The target is a DUF1573 domain-containing protein from the bacterial family Rikenellaceae, and the sequence used may represent a single domain of it.

Target sequence: MMKFEQTSSDFGEVAQGEKVVLFYTFENAGGSDLVIYEAIPSCGCTSPKFDESPVKPGEKRTVEVTFDSDGWSGKQQKSITFKTNGVPDYTTILLSGTVN

Its binding site spans several β-strands and neighbouring loops, mixing polar side chains with aromatic and aliphatic ones. The binder is a 93-residue miniprotein.

Starting binder sequence: GLPYIVKAKVKIEGKEYEIEKELWKGKNSDKFIKLSEKDFLEINFIRKGDIVKAEITLLLNNKLQKAKVELKKGEKKKVPLDGVKKLEIERVN

A model of the two together, with the target as the first chain:
């Protein structure tokens, strides 16, 4: 089971063109290795980066998410969905904020 | 310049959602709709030259679906997604 400490992060307010970097910590809360098959951003403007090797039971890891605010304005809410061998097989994290 | 005006209409599990966005040059926009604890619809509207790209992500009943449509001025397009009665996106301007 891919269990995030928090599933949503608010980057506040940024000027258009700034790159926002957010970090999400998750744990394999299951009894067997967690395999992450895909990380699926809703938008090409977000990029998840993480160690893709299998995650042992009880192991914690961090996903670094970069949001490129160039070309966006106003309130933003973007999703990244992970497909895994866990239950549930989809886990979604969100980033929110405002581009000025 | 004038903004491009995009409207979207969708019915999911008996509830209708309507979206309207103005896209100024160099200014993309999005709409995120939470459908349940785990389910959502997200549409990203991207203005690129004389077209609007709509990039759709739907997580519904443990099924992730993605779709893309492009709209020129005056175009209206239906987007087929499982579990959705109709998703229709129109570029008015």
């Amino acid at each position: 089971m891919m269990k995030f400490e928090q599933t949503s992060s608010d980057f506040g307010e940024v000027a258009q063109g700034e790159k926002v970097v957010l970090f999400y910590t998750f744990e394999n809360a299951g009894g067997s290795d967690l395999v992450i098959y895909e990380a699926i951003p809703s938008c090409g403007c977000t990029s998840p980066k993480f160690d893709e090797s299998p995650v042992k039971p009880g192991e914690k890891r961090t996903v670094e998410v970069t949001f490129d605010s160039d070309g966006w304005s106003g309130k933003q809410q973007k999703s990244i969905t992970f497909k895994t061998n866990g239950v549930p097989d989809y886990t979604t994290i969100l980033l929110s904020g405002t581009v000025n | 310049g004038l903004p491009y005006i995009v409207k979207a209409k969708v019915k999911i599990e008996g509830k209708e959602y309507e979206i309207e966005k103005e896209l100024w040059k160099g200014k993309n926009s999005d709409k995120f709709i939470k459908l349940s604890e785990k389910d959502f619809l997200e549409i990203n509207f991207i203005r690129k030259g004389d077209i609007v790209k709509a990039e759709i992500t739907l997580l519904l009943n443990n099924k992730l679906q993605k779709a893309k449509v492009e709209l020129k001025k005056g175009e209206k397009k239906k987007v087929p997604l499982d579990g959705v009665k109709k998703l229709e996106i129109e570029r008015v301007n």

Every structure and every effect on binding described here comes from computation, not experiment. Each variant is built on, and compared with, the best design so far, called the parent.

The binder's Asn44→His edit brings a predicted loss of binding. In strand 4, Asn44 hydrogen-bonds to the target's Ser42 backbone and to Lys78, while resting against Trp72. Histidine touches target Ser42, Cys43 and Trp72 but gives up the hydrogen bonds, suggesting that added surface cannot replace a well-placed amide.

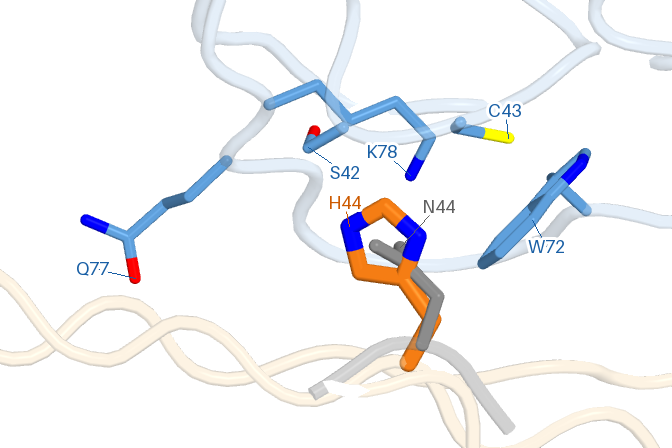
Asn44→His near target Ser42, Trp72 and Lys78, with the old side chain gray, the new one orange and target residues blue. Here and below, any dashes link polar atoms that lie close in one sampled model; some don't hold up in repeat predictions, and the text doesn't count them.

With Phe40→Leu, computed binding goes down sharply. Phe40, also in strand 4, lies across the target's Ser79 and Thr92, whereas leucine reaches only Thr92. These small side chains probably leave room that a broad, flat ring fills better.

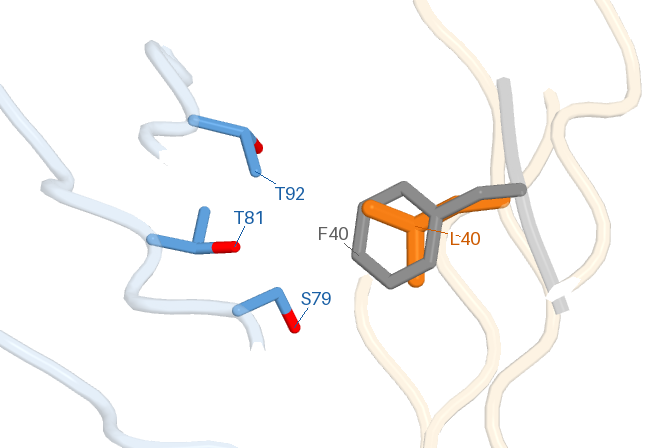
Phe40→Leu beside target Ser79, Thr81 and Thr92.

Phe32→Leu/Phe40→His gives a large predicted loss. In strand 3, Leu32 keeps the contact with target Gln77 but loses Leu94, and His40 keeps target Thr92 but loses Ser79. Binder Ile46 and Lys66 also lose their contacts. Shrinking the aromatic cover is a likely cause, though the edits' shares cannot be separated.

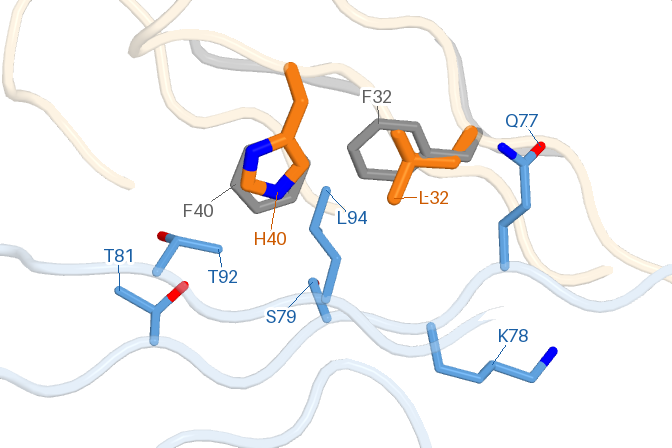
Phe32→Leu/Phe40→His with target Gln77, Ser79, Thr92 and Leu94.

Ile46→Val leaves computed binding about level, and the parent stays. Either side chain lies against the target's Trp72 from strand 4, so isoleucine's extra carbon appears dispensable.

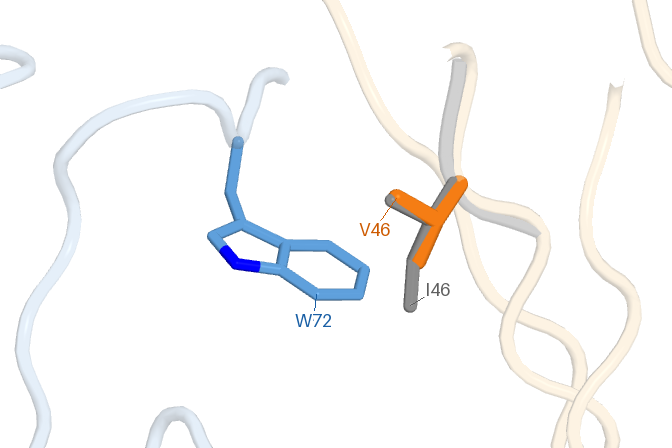
Ile46→Val next to target Trp72.

Gly26→Lys yields a predicted gain. The loop glycine only grazes the target's Gln16 and Gly71. Lysine forms a salt bridge with target Asp70, and its backbone hydrogen-bonds to Gln16. These new polar links plausibly secure the loop, and this variant becomes the parent.

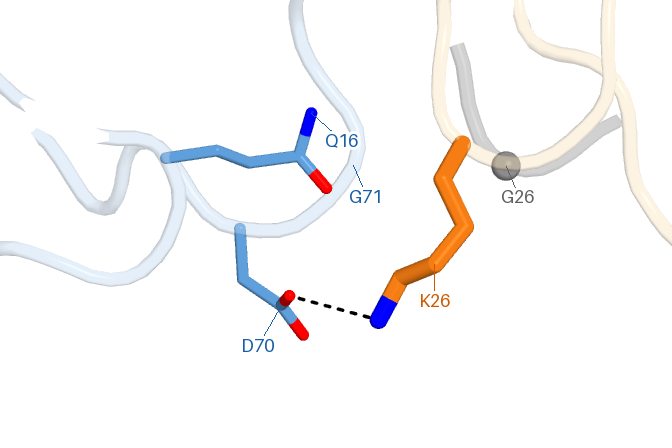
Gly26→Lys among target Gln16, Asp70 and Gly71.

For Lys63→Ala/Leu64→His, computed binding goes down steeply. Both positions lie in strand 6, where alanine gives up Lys63's faint contact with target Tyr90. Histidine still meets Leu64's target partners, Ile40, Thr81 and Tyr90, but a polar ring may suit this largely nonpolar patch poorly. Binder residues 27 and 28 also lose contacts with target Ser73, and neither edit alone can be blamed.

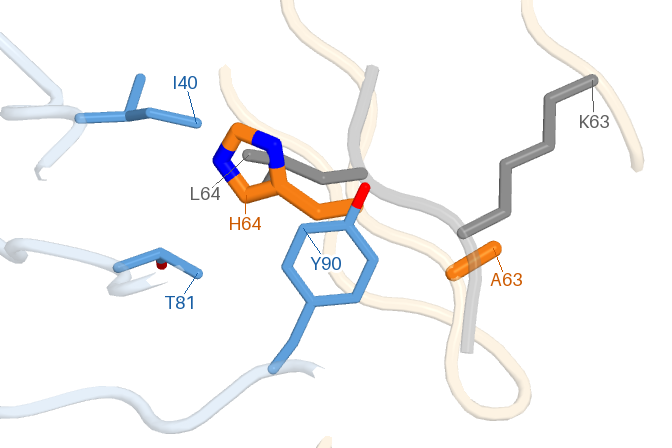
Lys63→Ala/Leu64→His by target Ile40, Thr81 and Tyr90.

A predicted loss follows Phe45→Leu. This strand 4 position scarcely reaches target Trp72 with either side chain, so direct contacts explain little. Binder Asn28 loses its backbone hydrogen bond to target Ser73, hinting that Phe45 helps hold the loop in position.

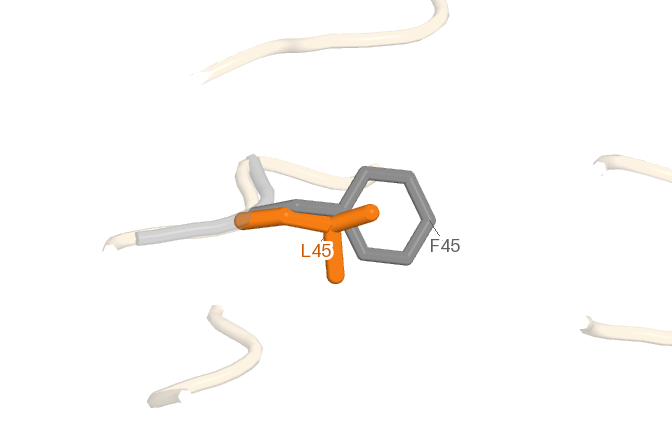
Phe45→Leu, with no target residue close enough to draw.

Lys66→Leu makes no appreciable difference to computed binding and is not kept. In strand 6, leucine preserves the contact with target Ile40 but cannot hydrogen-bond to the Pro41 backbone as lysine does. That bond seems to add little, or better nonpolar contact offsets its removal.

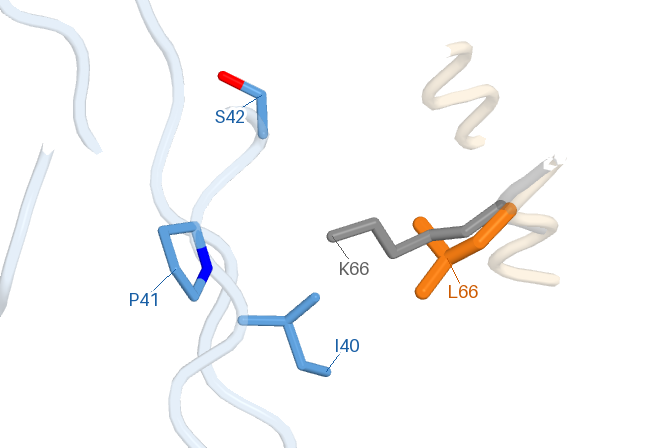
Lys66→Leu alongside target Ile40, Pro41 and Ser42.

Leu64→Asn causes a large predicted loss. The variant has no reliably modelled binding arrangement, so its contacts are unknown. The parent's leucine nestles among target Ile40, Thr81 and Tyr90, where an amide would probably shed water without finding good partners. This reading also fits the earlier histidine variant.

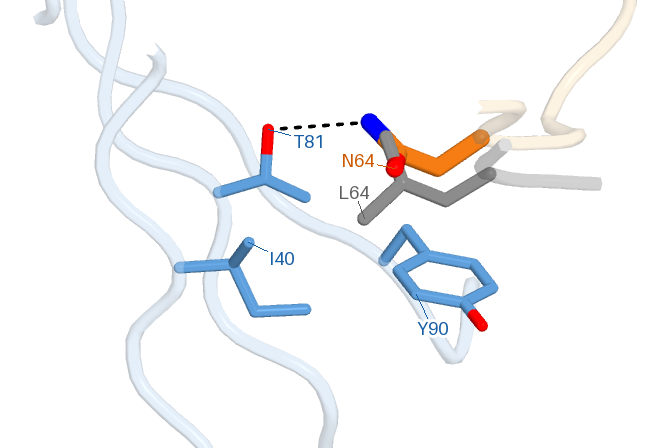
Leu64→Asn near target Ile40, Thr81 and Tyr90.

After Lys86→Glu, computed binding is essentially unchanged, and lysine is retained. Neither residue makes lasting contact with the target from strand 8, which probably explains why the charge reversal is tolerated.

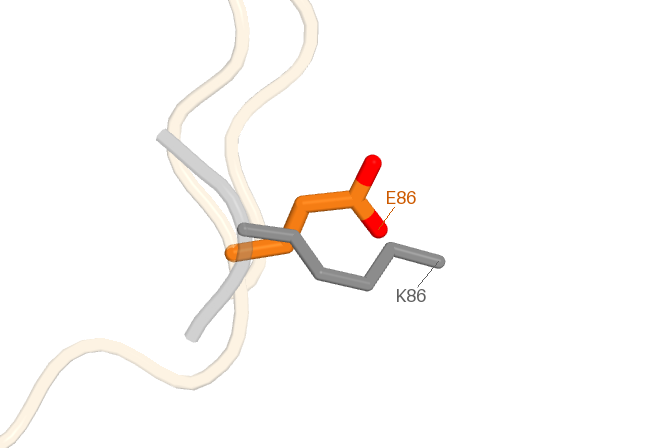
Lys86→Glu, too far from the target for any of its residues to be drawn.

Computed binding goes down with Asp30→Glu/Lys38→Glu. In strand 3, the longer Glu30 touches target Gln76 and Gln77 and keeps the hydrogen bond to the Gln77 backbone, but loses the salt bridge to Lys78. Loop position 38 only brushes target Pro88, before and after. Binder Glu42 and Lys66 also lose packing contacts, and the cost cannot be assigned to either edit.

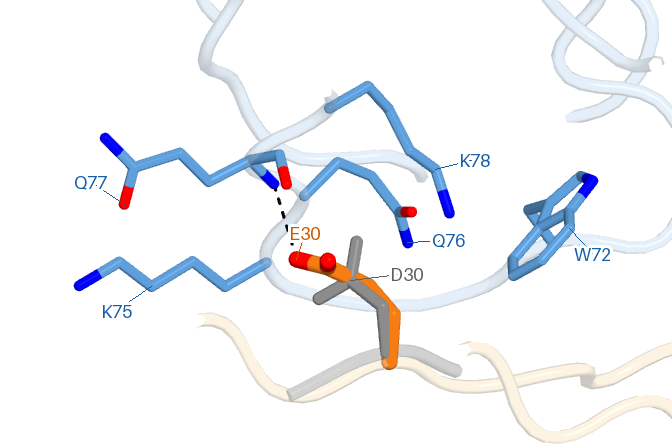
Asp30→Glu with target Gln76, Gln77 and Lys78.

Phe45→Leu/Ile46→Leu produces a large predicted loss, and the complex can no longer be modelled with confidence. Phe45→Leu alone is less damaging, so Leu46 appears to add to the cost in this pairing. Unlike isoleucine and valine, leucine lacks β-branching, which may matter for the strand facing target Trp72.

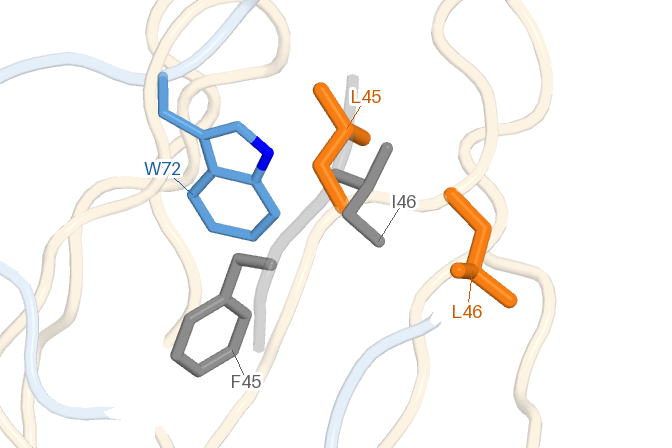
Phe45→Leu/Ile46→Leu near target Trp72, with the variant laid onto the parent's pose.

When the edit is Phe40→Gln, computed binding goes down heavily. No dependable pose emerges to compare with phenylalanine's contacts on target Ser79 and Thr92. Together with the leucine and histidine variants, this suggests that the position needs a ring that is both large and nonpolar.

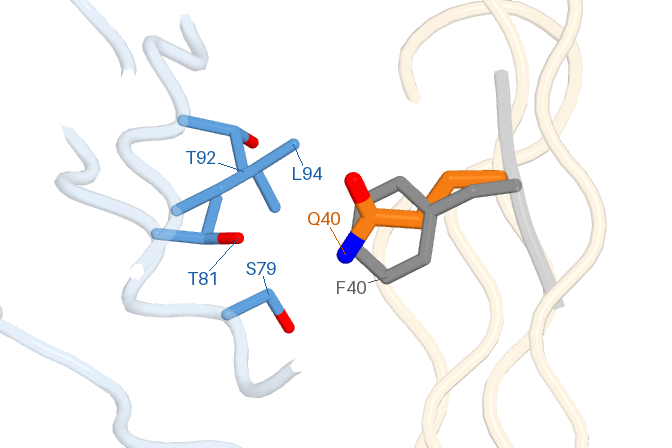
Phe40→Gln laid onto the parent's pose, beside target Ser79, Thr92 and Leu94.

Asp30→Asn brings a predicted gain. Asparagine keeps the contact with target Gln76 and the hydrogen bond to the Gln77 backbone, while giving up the salt bridge to Lys78. The contacts do not explain the gain, but a neutral amide may be cheaper to bury against a backbone than a carboxylate. Asn30 is carried forward.

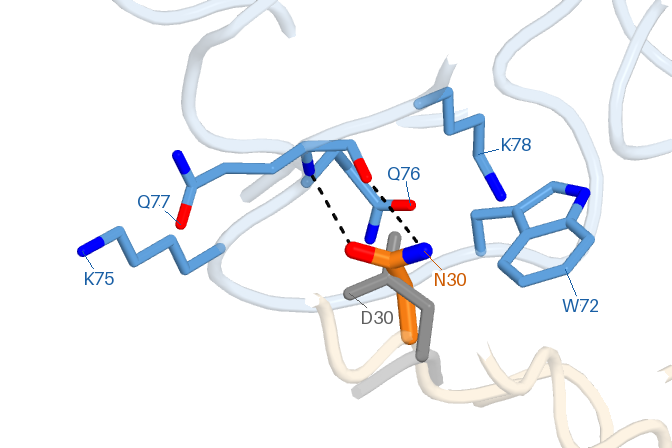
Asp30→Asn near target Gln76, Gln77 and Lys78.

With Phe32→Tyr/Lys48→Glu, computed binding goes up. Tyr32 covers target Gln77 and Leu94 as phenylalanine does, and position 48, in strand 4, has no stable target contact either way. Binder Asn30 now packs against target Gln77, while binder Glu42 and Lys66 loosen from target Ser42 and Ile40, respectively. The contacts offer no clear cause, and both edits enter the parent with the credit undivided.

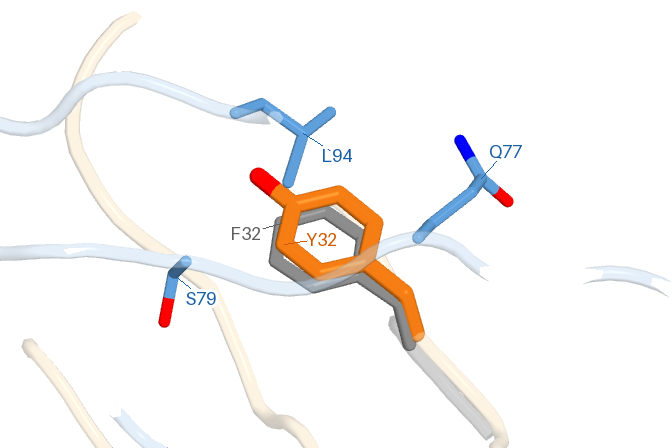
Phe32→Tyr beside target Gln77, Ser79 and Leu94.

A large predicted loss accompanies Glu42→Asp. From strand 4, the binder's glutamate hydrogen-bonds to target Ser42 and to the side chain and backbone of Ser79, and lies against Lys78. Aspartate reaches only Ser42. The charge is the same, so the missing methylene, and with it the reach to target Ser79, is the likely cause.

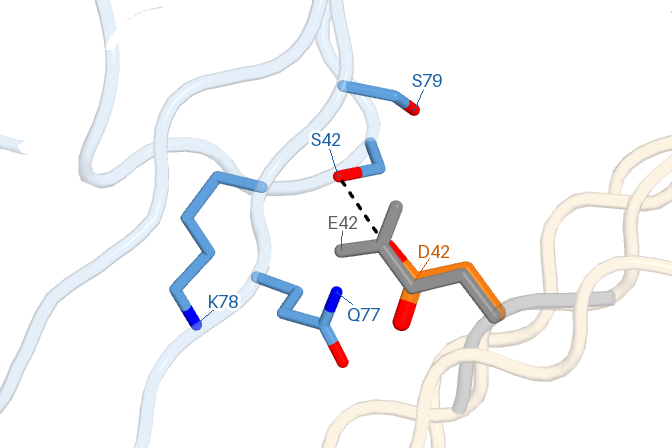
Glu42→Asp among target Ser42, Lys78 and Ser79.

Thr57→Asn makes computed binding go down. In strand 5, threonine lightly touches target Ser42 and Ser79, while asparagine packs against Ser42 and hydrogen-bonds to its backbone. The added contacts do not account for a loss, though removing a β-branched residue may weaken the binder's strand.

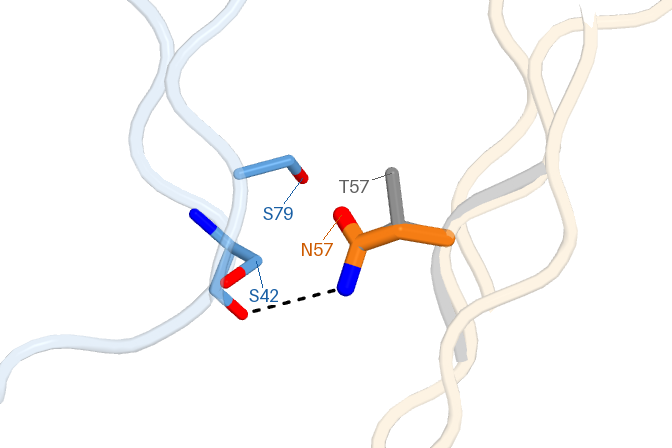
Thr57→Asn next to target Ser42 and Ser79.

Asn28→Ala results in a predicted loss. Alanine preserves the loop's backbone pairing with target Gly71 and Ser73, and its contact with Trp72, but loses the side-chain hydrogen bond and packing at Gly71. Binder Lys27 shifts from target Ser73 to Gln16, displacing Lys26 as its partner. The amide seems to help seat the whole loop.

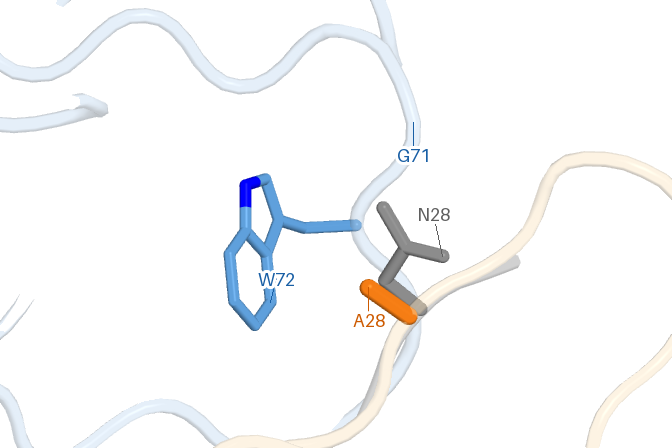
Asn28→Ala by target Gly71 and Trp72.

The best design overall carries Gly26→Lys/Asp30→Asn/Phe32→Tyr/Lys48→Glu. It shows a large predicted gain over the starting design, with a confidently modelled interface. Its Lys26 keeps the backbone hydrogen bond to target Gln16, although the salt bridge to Asp70 is no longer evident.

Final binder sequence: GLPYIVKAKVKIEGKEYEIEKELWKKKNSNKYIKLSEKDFLEINFIREGDIVKAEITLLLNNKLQKAKVELKKGEKKKVPLDGVKKLEIERVN

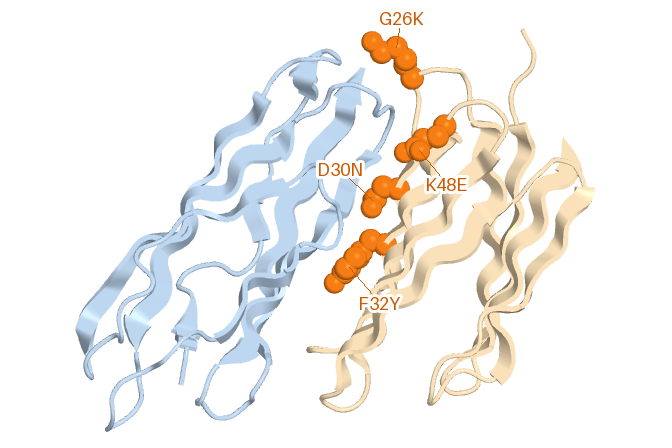
The final complex, with the target pale blue, the binder pale orange and side chains that differ from the start as orange spheres.

Against this target, the predictions favor nonpolar anchors joined to polar groups of the right length. The binder's main anchors are Phe40, over target Ser79 and Thr92, and Leu64, among target Ile40, Thr81 and Tyr90. An aromatic ring at binder position 32 covers target Gln77 and Leu94, and isoleucine or valine at 46 meets target Trp72. The favored polar residues are Glu42, spanning target Ser42 and Ser79, Asn44 toward target Lys78, and Asn30 on the target's Gln77 backbone. Lys26 and Asn28 suit the loop facing target Gln16 and Gly71.

The predictions argue against shrinking Phe40, making position 64 polar, shortening Glu42, or replacing Phe45 and Thr57 merely because they make little contact. Binder positions 66 and 86 tolerate the changes tried. An extra hydrogen bond or salt bridge does not by itself ensure better computed binding.